# Mutating a nanobody against an IRG-type G domain

An aspartate on a helix of the target lies at the centre of the binding site, flanked by hydrophobic and charged side chains. The target is an IRG-type G domain-containing protein from Galeoidea, possibly one domain of it, and the binder is a 125-residue nanobody.

Target sequence: MGSWTSSTKADSVCVAVIGPPAAGKSSLINALLGNENQKPVQNPPTKFTHPKYPNVTIWEFHSVCSMGSDMNQYDLLIIVSSVDRFAADSVRLAKECQAKGKACYFVRTKIDSDVQKFQATITSIRQLDRFLEEIASSCSDSLAQEDVQSSSIFLVCNTNTESYNFPLFRDTIEEKIRELNKYGWIWSPILYLCVCIVSHGDHFENHVKFFRAGVSDC

Starting nanobody: QVQLQESGGGLVQAGGSLRLSCAASGRTSNLQLMGWFRQAPGKEREFVAAISKTQIYKKYVDSVKGRFTISRDNSKNTVYLEMNSLKPEDTAVYYCGAGKDLSDDVDDPDLYDYWGQGTQVTVSS

The predicted pose of the binder on its target:
């Protein structure tokens, strides 16, 4: 009986996007989903539906405490900051999620503002790349102070989805969602169908044939 | 001192796809530039693509734009080349290169301090 209730959670992919007010969370989510014409939602917690994957839901939160008590409902965590330091409660949550094997990503927004502030000293591709590497290192150093290791900090400008790390961020998230969505779809409904086929006994081959055609059909 | 090891080459039909990998080992912390070159029989080594450490700067030779994608995983010290819509003229030995400095001339092989042994890609018509 408990596995059936847990299977309902496994039928959907829930993404949590966390960061303080004005960190660019809503614009990041809309840019990621291609919803550039959608009006901003007023106040988190806010739900967004993935236009390509109907069982994927993205939730926007200002803080960990607004997420409620059951963190296990989220399969993927995206932590957002417009400065080189991420909120301490969000970093602690990321540490817990990483220990459980859940994907956790760090996004530094508004990178165009940093580049513009120093545009007089950034006159070459080498200088730009080094400037951005220093910001990424500053973010990583801040995470390391909380004993969180991250191999990537995504430096993004939400209004320019073809620049900085936004293409890399989009591809990374989309691949992870596809992985989670495929695993969830296959695991829950097919496992239930397989149990029903085995329980029917003598008609097992006919039900297995239908199952294989539905799963292995190209 | 850095060692580069390519993998993922092989034989594929025209229109097909391959993904090349190049793993870097040794003192990799200062690799600001990684890239791919190729050499067809009887020809000089040709620039294919390059990527910076931040992965924000990328450059491609015109003949592969829209078909090839360079990417980099700094946690694995690995650069990738995803090759789609392959043509017989893409047939070559593909070499991975790595350099300590980034400049505007990333298609210049002299910027690359380290080279792999190469992996063969063959595209049949």
């Amino acid at each position: 009986m408990g596995s059936w209730t847990s299977s309902t959670k496994a039928d959907s992919v829930c993404v949590a996007v966390i960061g303080p007010p004005a960190a660019g969370k809503s614009s990041l989510i809309n840019a990621l989903l291609g919803n550039e014409n959608q009006k901003p939602v007023q106040n988190p917690p806010t739900k967004f539906t993935h236009p390509k994957y109907p069982n994927v839901t993205i939730w926007e939160f200002h803080s960990v405490c607004s997420m409620g008590s059951d963190m296990n409902q989220y399969d993927l965590l995206i932590i957002v900051s417009s400065v080189d330091r991420f909120a301490a409660d969000s970093v602690r949550l990321a540490k817990e999620c990483q220990a459980k094997g859940k994907a956790c990503y760090f996004v530094r927004t508004k990178i165009d503002s940093d580049v513009q502030k120093f545009q007089a000293t950034i006159t070459s591709i080498r200088q730009l790349d080094r400037f951005l590497e220093e910001i990424a290192s500053s973010c990583s150093d801040s995470l390391a102070q909380e004993d969180v290791q991250s191999s990537s900090i995504f430096l993004v400008c939400n209004t320019n989805t073809e620049s900085y790390n936004f293409p890399l961020f989009r591809d990374t998230i989309e691949e992870k969602i596809r992985e989670l969505n495929k695993y969830g779809w296959i695991w829950s409904p097919i496992l239930y169908l397989c149990v029903c086929i085995v329980s029917h006994g003598d008609h097992f081959e006919n039900h297995v044939k239908f199952f294989r055609a539905g799963v292995s059909d190209c | 001192q850095v060692q580069l090891q390519e993998s993922g080459g092989g034989l594929v039909q025209a229109g097909g796809s391959l993904r090349l990998s190049c793993a870097a080992s040794g003192r990799t912390s200062n690799l600001q530039l990684m890239g791919w070159f190729r050499q067809a029989p009887g020809k000089e080594r040709e620039f294919v693509a390059a990527i910076s450490k931040t992965q924000i700067y990328k450059k491609y030779v015109d003949s592969v734009k829209g078909r090839f994608t360079i990417s980099r995983d700094n946690s694995k010290n690995t650069v990738y080349l995803e090759m789609n819509s392959l043509k017989p003229e893409d047939t070559a030995v593909y070499y991975c290169g790595a350099g300590k400095d980034l400049s505007d001339d990333v298609d210049d092989p002299d910027l690359y301090d380290y080279w792999g042994q190469g992996t063969q890609v063959t595209v049949s018509s």

Numbering is sequential along each chain and follows no antibody scheme. The central aspartate is the target's Asp129, within a helical stretch from Ile125 to Glu133, and the site extends to Tyr164, Asn165 and Leu168. The starting nanobody, which is the first lead, meets this surface with its CDR2 and CDR3 loops. All structures and effects come from computational prediction, with nothing measured in a laboratory.

## 1. Q55A

As a result of Q55A, a large amount of predicted affinity is lost. In the current lead, Gln55 of CDR2 rests against the target's Leu168. Alanine may be too short to keep that contact, but the mutant cannot be placed reliably on the target, so the cause is uncertain. Gln55 stays.

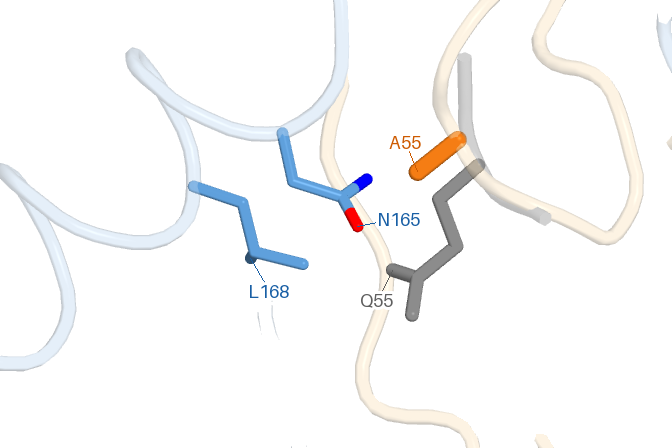
Q55A beside target Asn165 and Leu168, with the old side chain gray, the new one orange and target residues blue. Dashes in these pictures mark polar contacts in a single prediction; only those that persist from model to model count as bonds in the text.

## 2. S52I

With S52I introduced, modelled affinity falls sharply. Ser52 of CDR2 hydrogen-bonds to the target's Asp129, whereas the mutant yields no dependable bound structure. Isoleucine lacks the hydroxyl and plausibly crowds a space suited to a small residue. The current lead is unchanged.

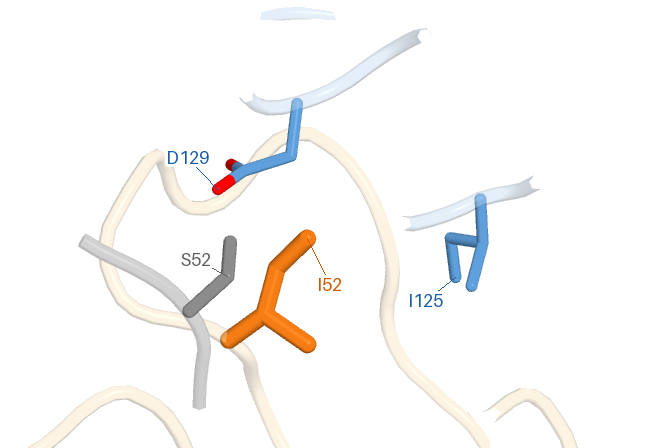
S52I with target Ile125 and Asp129.

## 3. Y57F

According to the model, Y57F likely enhances binding. Tyr57 of CDR2 lies against only Ile125 of the target, while phenylalanine also reaches Leu128 and Asp129. Removing the hydroxyl may let the ring settle more closely along this partly hydrophobic face of the helix. The mutant becomes the current lead.

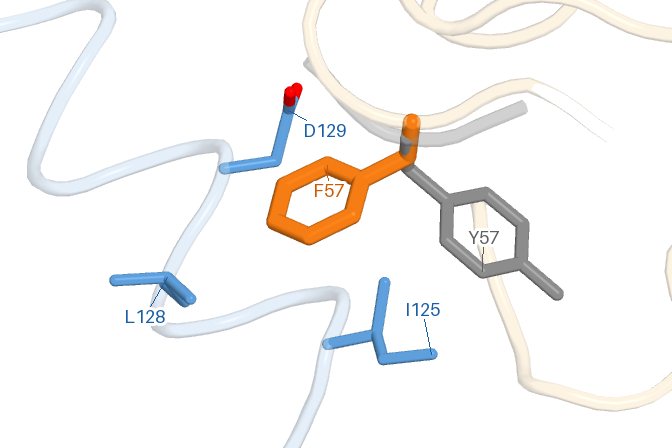
Y57F with target Ile125, Leu128 and Asp129.

## 4. L102V

What L102V produces is much tighter predicted binding. In the current lead, Leu102 of CDR3 contacts the target's Asp129, and valine does the same. Elsewhere, the binder's Asp101 gains packing against target Arg126, while the binder's Ser52 and Thr54 lose their hydrogen bonds to Asp129 and Thr54 stops packing there. These contacts do not readily explain so large a gain. L102V is carried forward.

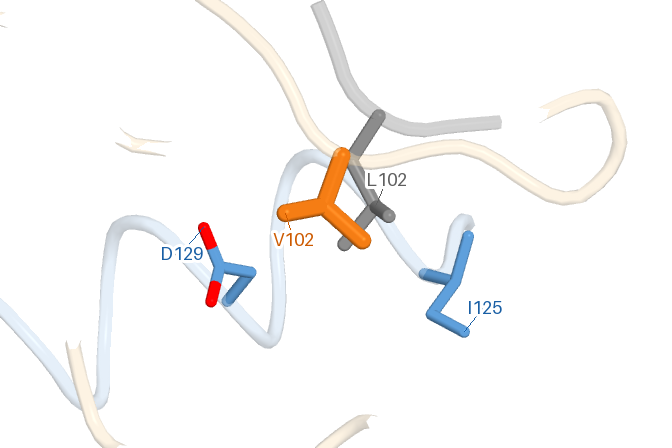
L102V with target Ile125 and Asp129.

## 5. K53R

Computed binding after K53R remains comparable. Lys53 of CDR2 lies against the target's Glu133, as does its replacement. Both side chains are long and positively charged, so they probably suit this acidic neighbour about equally. The current lead keeps lysine.

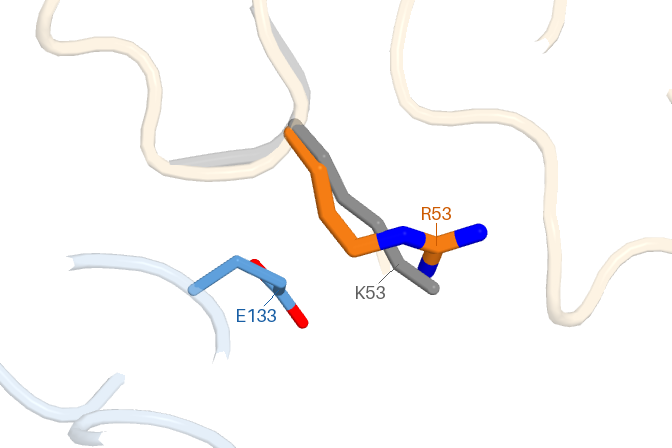
K53R with target Glu133.

## 6. D101R

Predicted engagement of the target wanes greatly in the D101R mutant. Asp101 of CDR3 packs against the target's Arg126 and forms salt bridges with both Arg126 and Arg130. Arginine keeps the packing but loses the bridges and brings a positive charge close to Arg126. Exchanging attraction for repulsion is the likely cause, and Asp101 is retained.

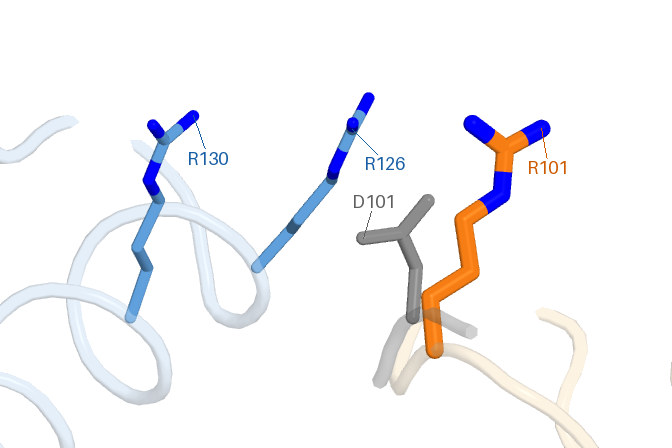
D101R with target Arg126 and Arg130.

## 7. Q32R and V102F

As a result of Q32R and V102F together, predicted affinity is gained. Gln32 of CDR1 only grazes the target's Asp129 and Glu133. Arginine forms a salt bridge with Glu133 and lies against target Arg130, despite their like charges. In CDR3, Phe102 contacts the target's hydrophobic Ile125 where valine contacted Asp129, and the binder's Ser52 regains its hydrogen bond to Asp129.

Either the new charge pair or the hydrophobic contact could contribute, but neither mutation is tested alone. Both enter the current lead.

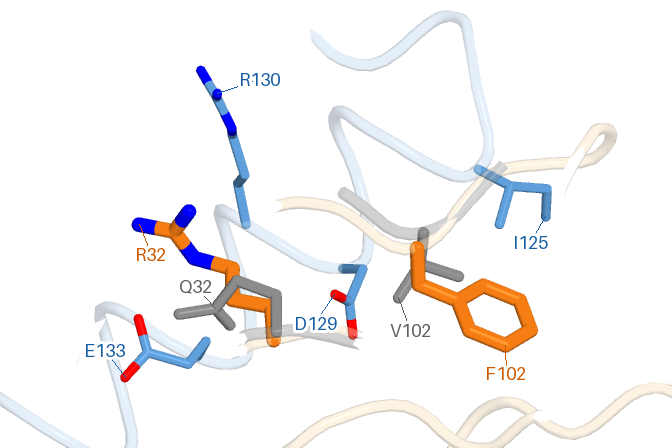
Q32R and V102F with target Ile125, Asp129, Arg130 and Glu133.

## 8. K53R

With K53R introduced into this newer lead, modelled affinity holds steady. Lys53 both packs against the target's Glu133 and forms a salt bridge with it, and arginine keeps only the bridge. The binder's Arg32 gains packing against Glu133, while its Asp101 loses the bridge to target Arg126. The two basic residues again appear interchangeable, and lysine stays.

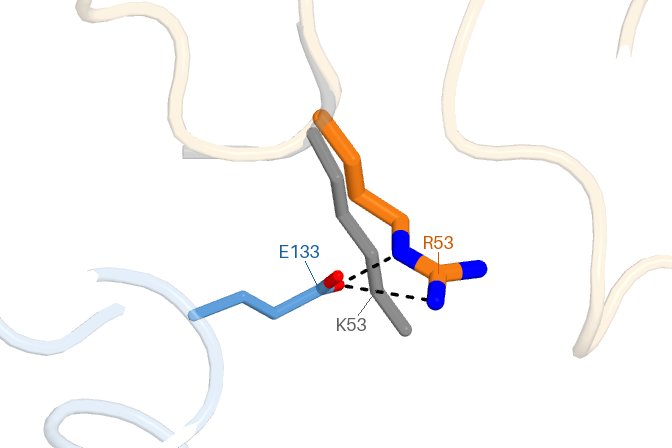
K53R beside target Glu133.

## 9. D101Y and D104N

The model indicates that D101Y with D104N likely diminishes binding. Tyr101 still leans on the target's Arg126 but has no salt bridge to it or to Arg130, and the binder's Arg32 stops packing against Arg130. Position 104 of CDR3 hardly reaches target Ile125 with either side chain. Lost charge pairing would agree with the D101R result, although a contribution from D104N cannot be excluded. Neither mutation is kept.

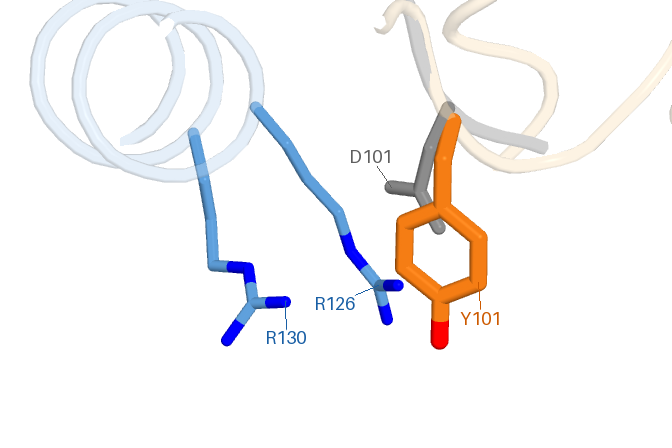
D101Y with target Arg126 and Arg130.

## 10. S52F

S52F produces far weaker predicted binding. The serine's hydrogen bond to target Asp129 gives way to ring packing against Ile125 and Asp129. The binder's Thr54 and Phe102 gain contacts, but its Ile56 leaves target Leu132, and its Asp101 loses both packing and the salt bridge with Arg126. As suspected for isoleucine, bulk here seems to disturb the surrounding interface. Ser52 is retained.

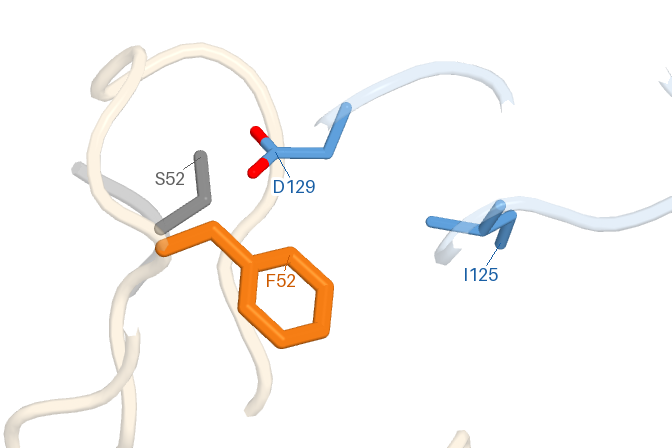
S52F with target Ile125 and Asp129.

## 11. Q55Y and F102M

After Q55Y and F102M, computed binding deteriorates severely. Tyr55 contacts the target's Leu168, as glutamine does. Met102 lies against target Asp129 instead of Ile125, and the binder's Asp104 gains a hydrogen bond to the Ile125 backbone. A poorly fitting ring at 55 or the loss of one at 102 could be responsible, and this mutant cannot separate them. The current lead stands.

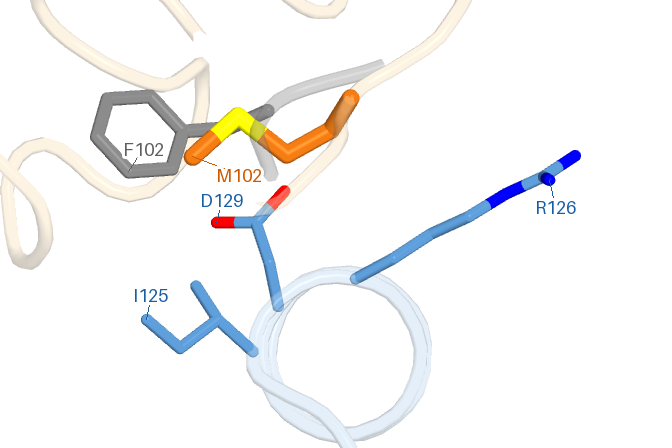
F102M with target Ile125, Arg126 and Asp129.

## 12. F57W

Engagement of the target by the F57W mutant is predicted to wane. In the current lead, Phe57 touches the target's Ile125, Leu128, Asp129 and Leu132, and tryptophan touches the same residues, so the contacts leave the loss unexplained. Like tyrosine, tryptophan is larger than phenylalanine and carries a polar group, which may suit this patch less well. Phe57 stays.

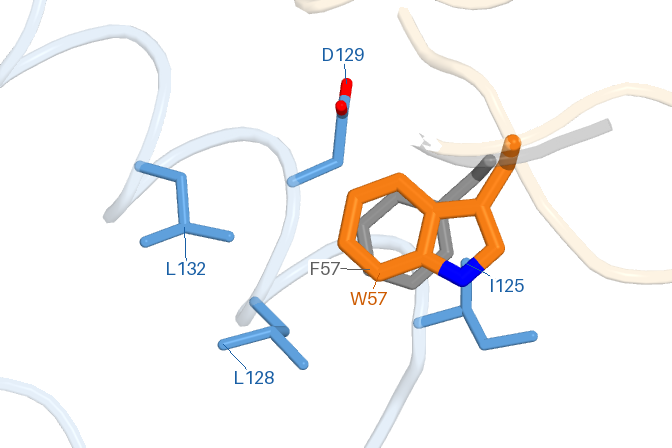
F57W with target Ile125, Leu128, Asp129 and Leu132.

## 13. Q55F

As a result of Q55F, much of the modelled affinity is lost. Phenylalanine preserves the contact with target Leu168, but the binder's Ile56 loses Asn165 and its Phe57 loses Leu128 and Asp129. New packing by the binder's Thr54 and Phe102 apparently does not compensate. Together with Q55A, this suggests that the position suits a long, flexible, polar side chain, and that touching Leu168 is not enough. Gln55 is kept.

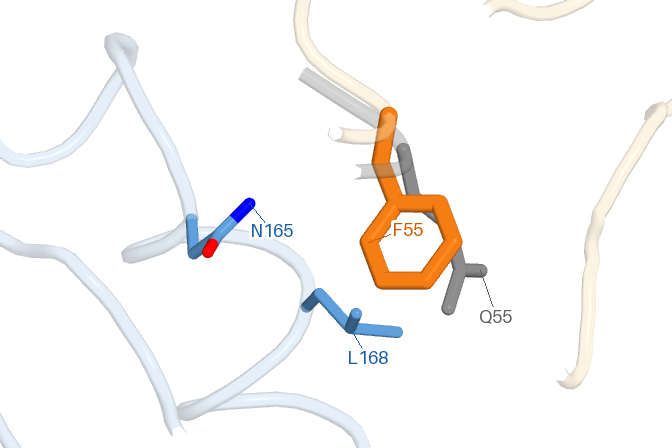
Q55F with target Asn165 and Leu168.

## 14. S52L

With S52L introduced, predicted affinity falls steeply. Leucine touches the target's Asp129 but cannot replace serine's hydrogen bond. The binder's Ile56 and Asp101 lose packing against target Leu132 and Arg126 respectively, its Phe102 shifts from Ile125 to Arg126, and its Thr54 gains contact with Asp129. A larger hydrophobic residue again seems to displace its neighbours, and the mutation is not adopted.

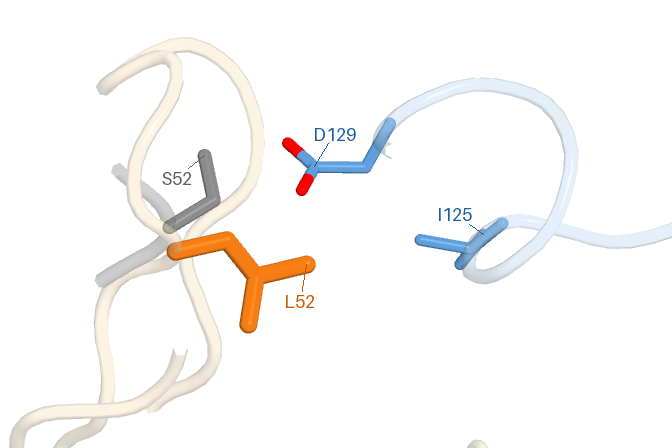
S52L with target Ile125 and Asp129.

## 15. K53G and S103R

From what the model says, K53G with S103R likely diminishes binding. Glycine gives up lysine's packing and salt bridge with target Glu133. Ser103 of CDR3 scarcely meets the target, whereas arginine presses against the like-charged Arg126. The binder's Arg32 also loses its Glu133 bridge and Arg130 packing, although its Thr54 gains a backbone hydrogen bond to Glu133. Either mutation could worsen the charge match, and neither is kept.

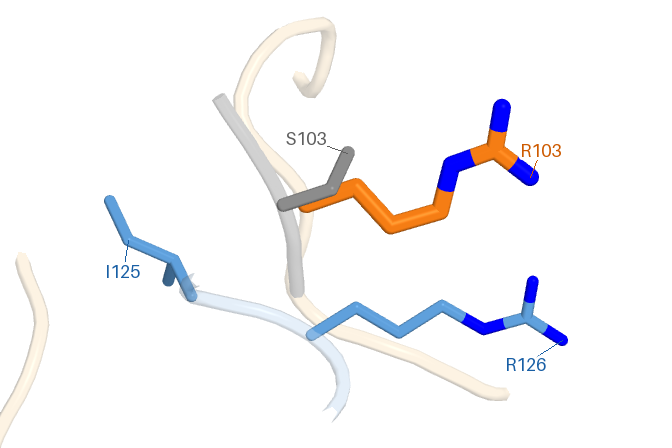
S103R with target Ile125 and Arg126.

## What the target wants from a binder

The best design overall is mutant 7, which differs from the start by Q32R, Y57F and L102F, the last reached by way of valine. It is predicted to bind far better than the starting nanobody, and its interface is modelled with confidence.

Final sequence: QVQLQESGGGLVQAGGSLRLSCAASGRTSNLRLMGWFRQAPGKEREFVAAISKTQIFKKYVDSVKGRFTISRDNSKNTVYLEMNSLKPEDTAVYYCGAGKDFSDDVDDPDLYDYWGQGTQVTVSS

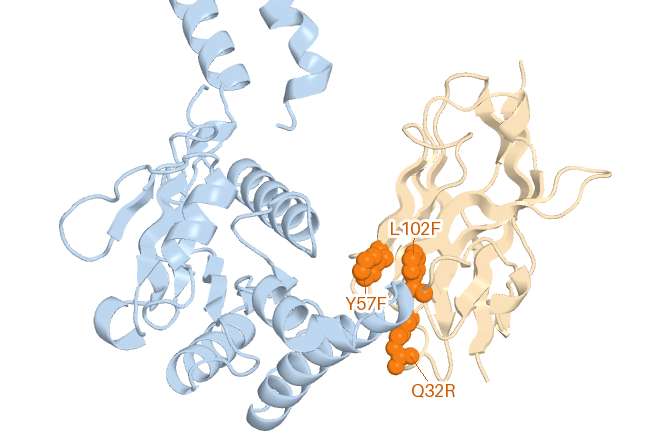
The whole final complex, with the target pale blue, the binder pale orange and side chains that differ from the start as orange spheres.

The predictions favor hydrophobic packing along the target's helix, bordered by complementary charges. At binder position 57, phenylalanine covers target Ile125, Leu128 and Leu132 and outperforms both tyrosine and tryptophan. At 102, valine does far better than leucine, while phenylalanine is supported only in combination with Arg32. The binder's Thr54 and Ile56 contact target Leu132 and Asn165 but are never varied.

For charge, the favored binder has aspartate at 101, facing target Arg126 and Arg130, and basic residues facing Glu133: lysine or arginine at 53 and, in the best design, arginine at 32. It also keeps a small serine at 52 beside target Asp129 and glutamine at 55 beside Leu168.

The predictions argue against bulky hydrophobic residues at 52, alanine or aromatic rings at 55, and a positive charge at 101. Tyrosine at 101, glycine at 53, methionine at 102 and arginine at 103 are also suspect, though each appears only in a double mutant.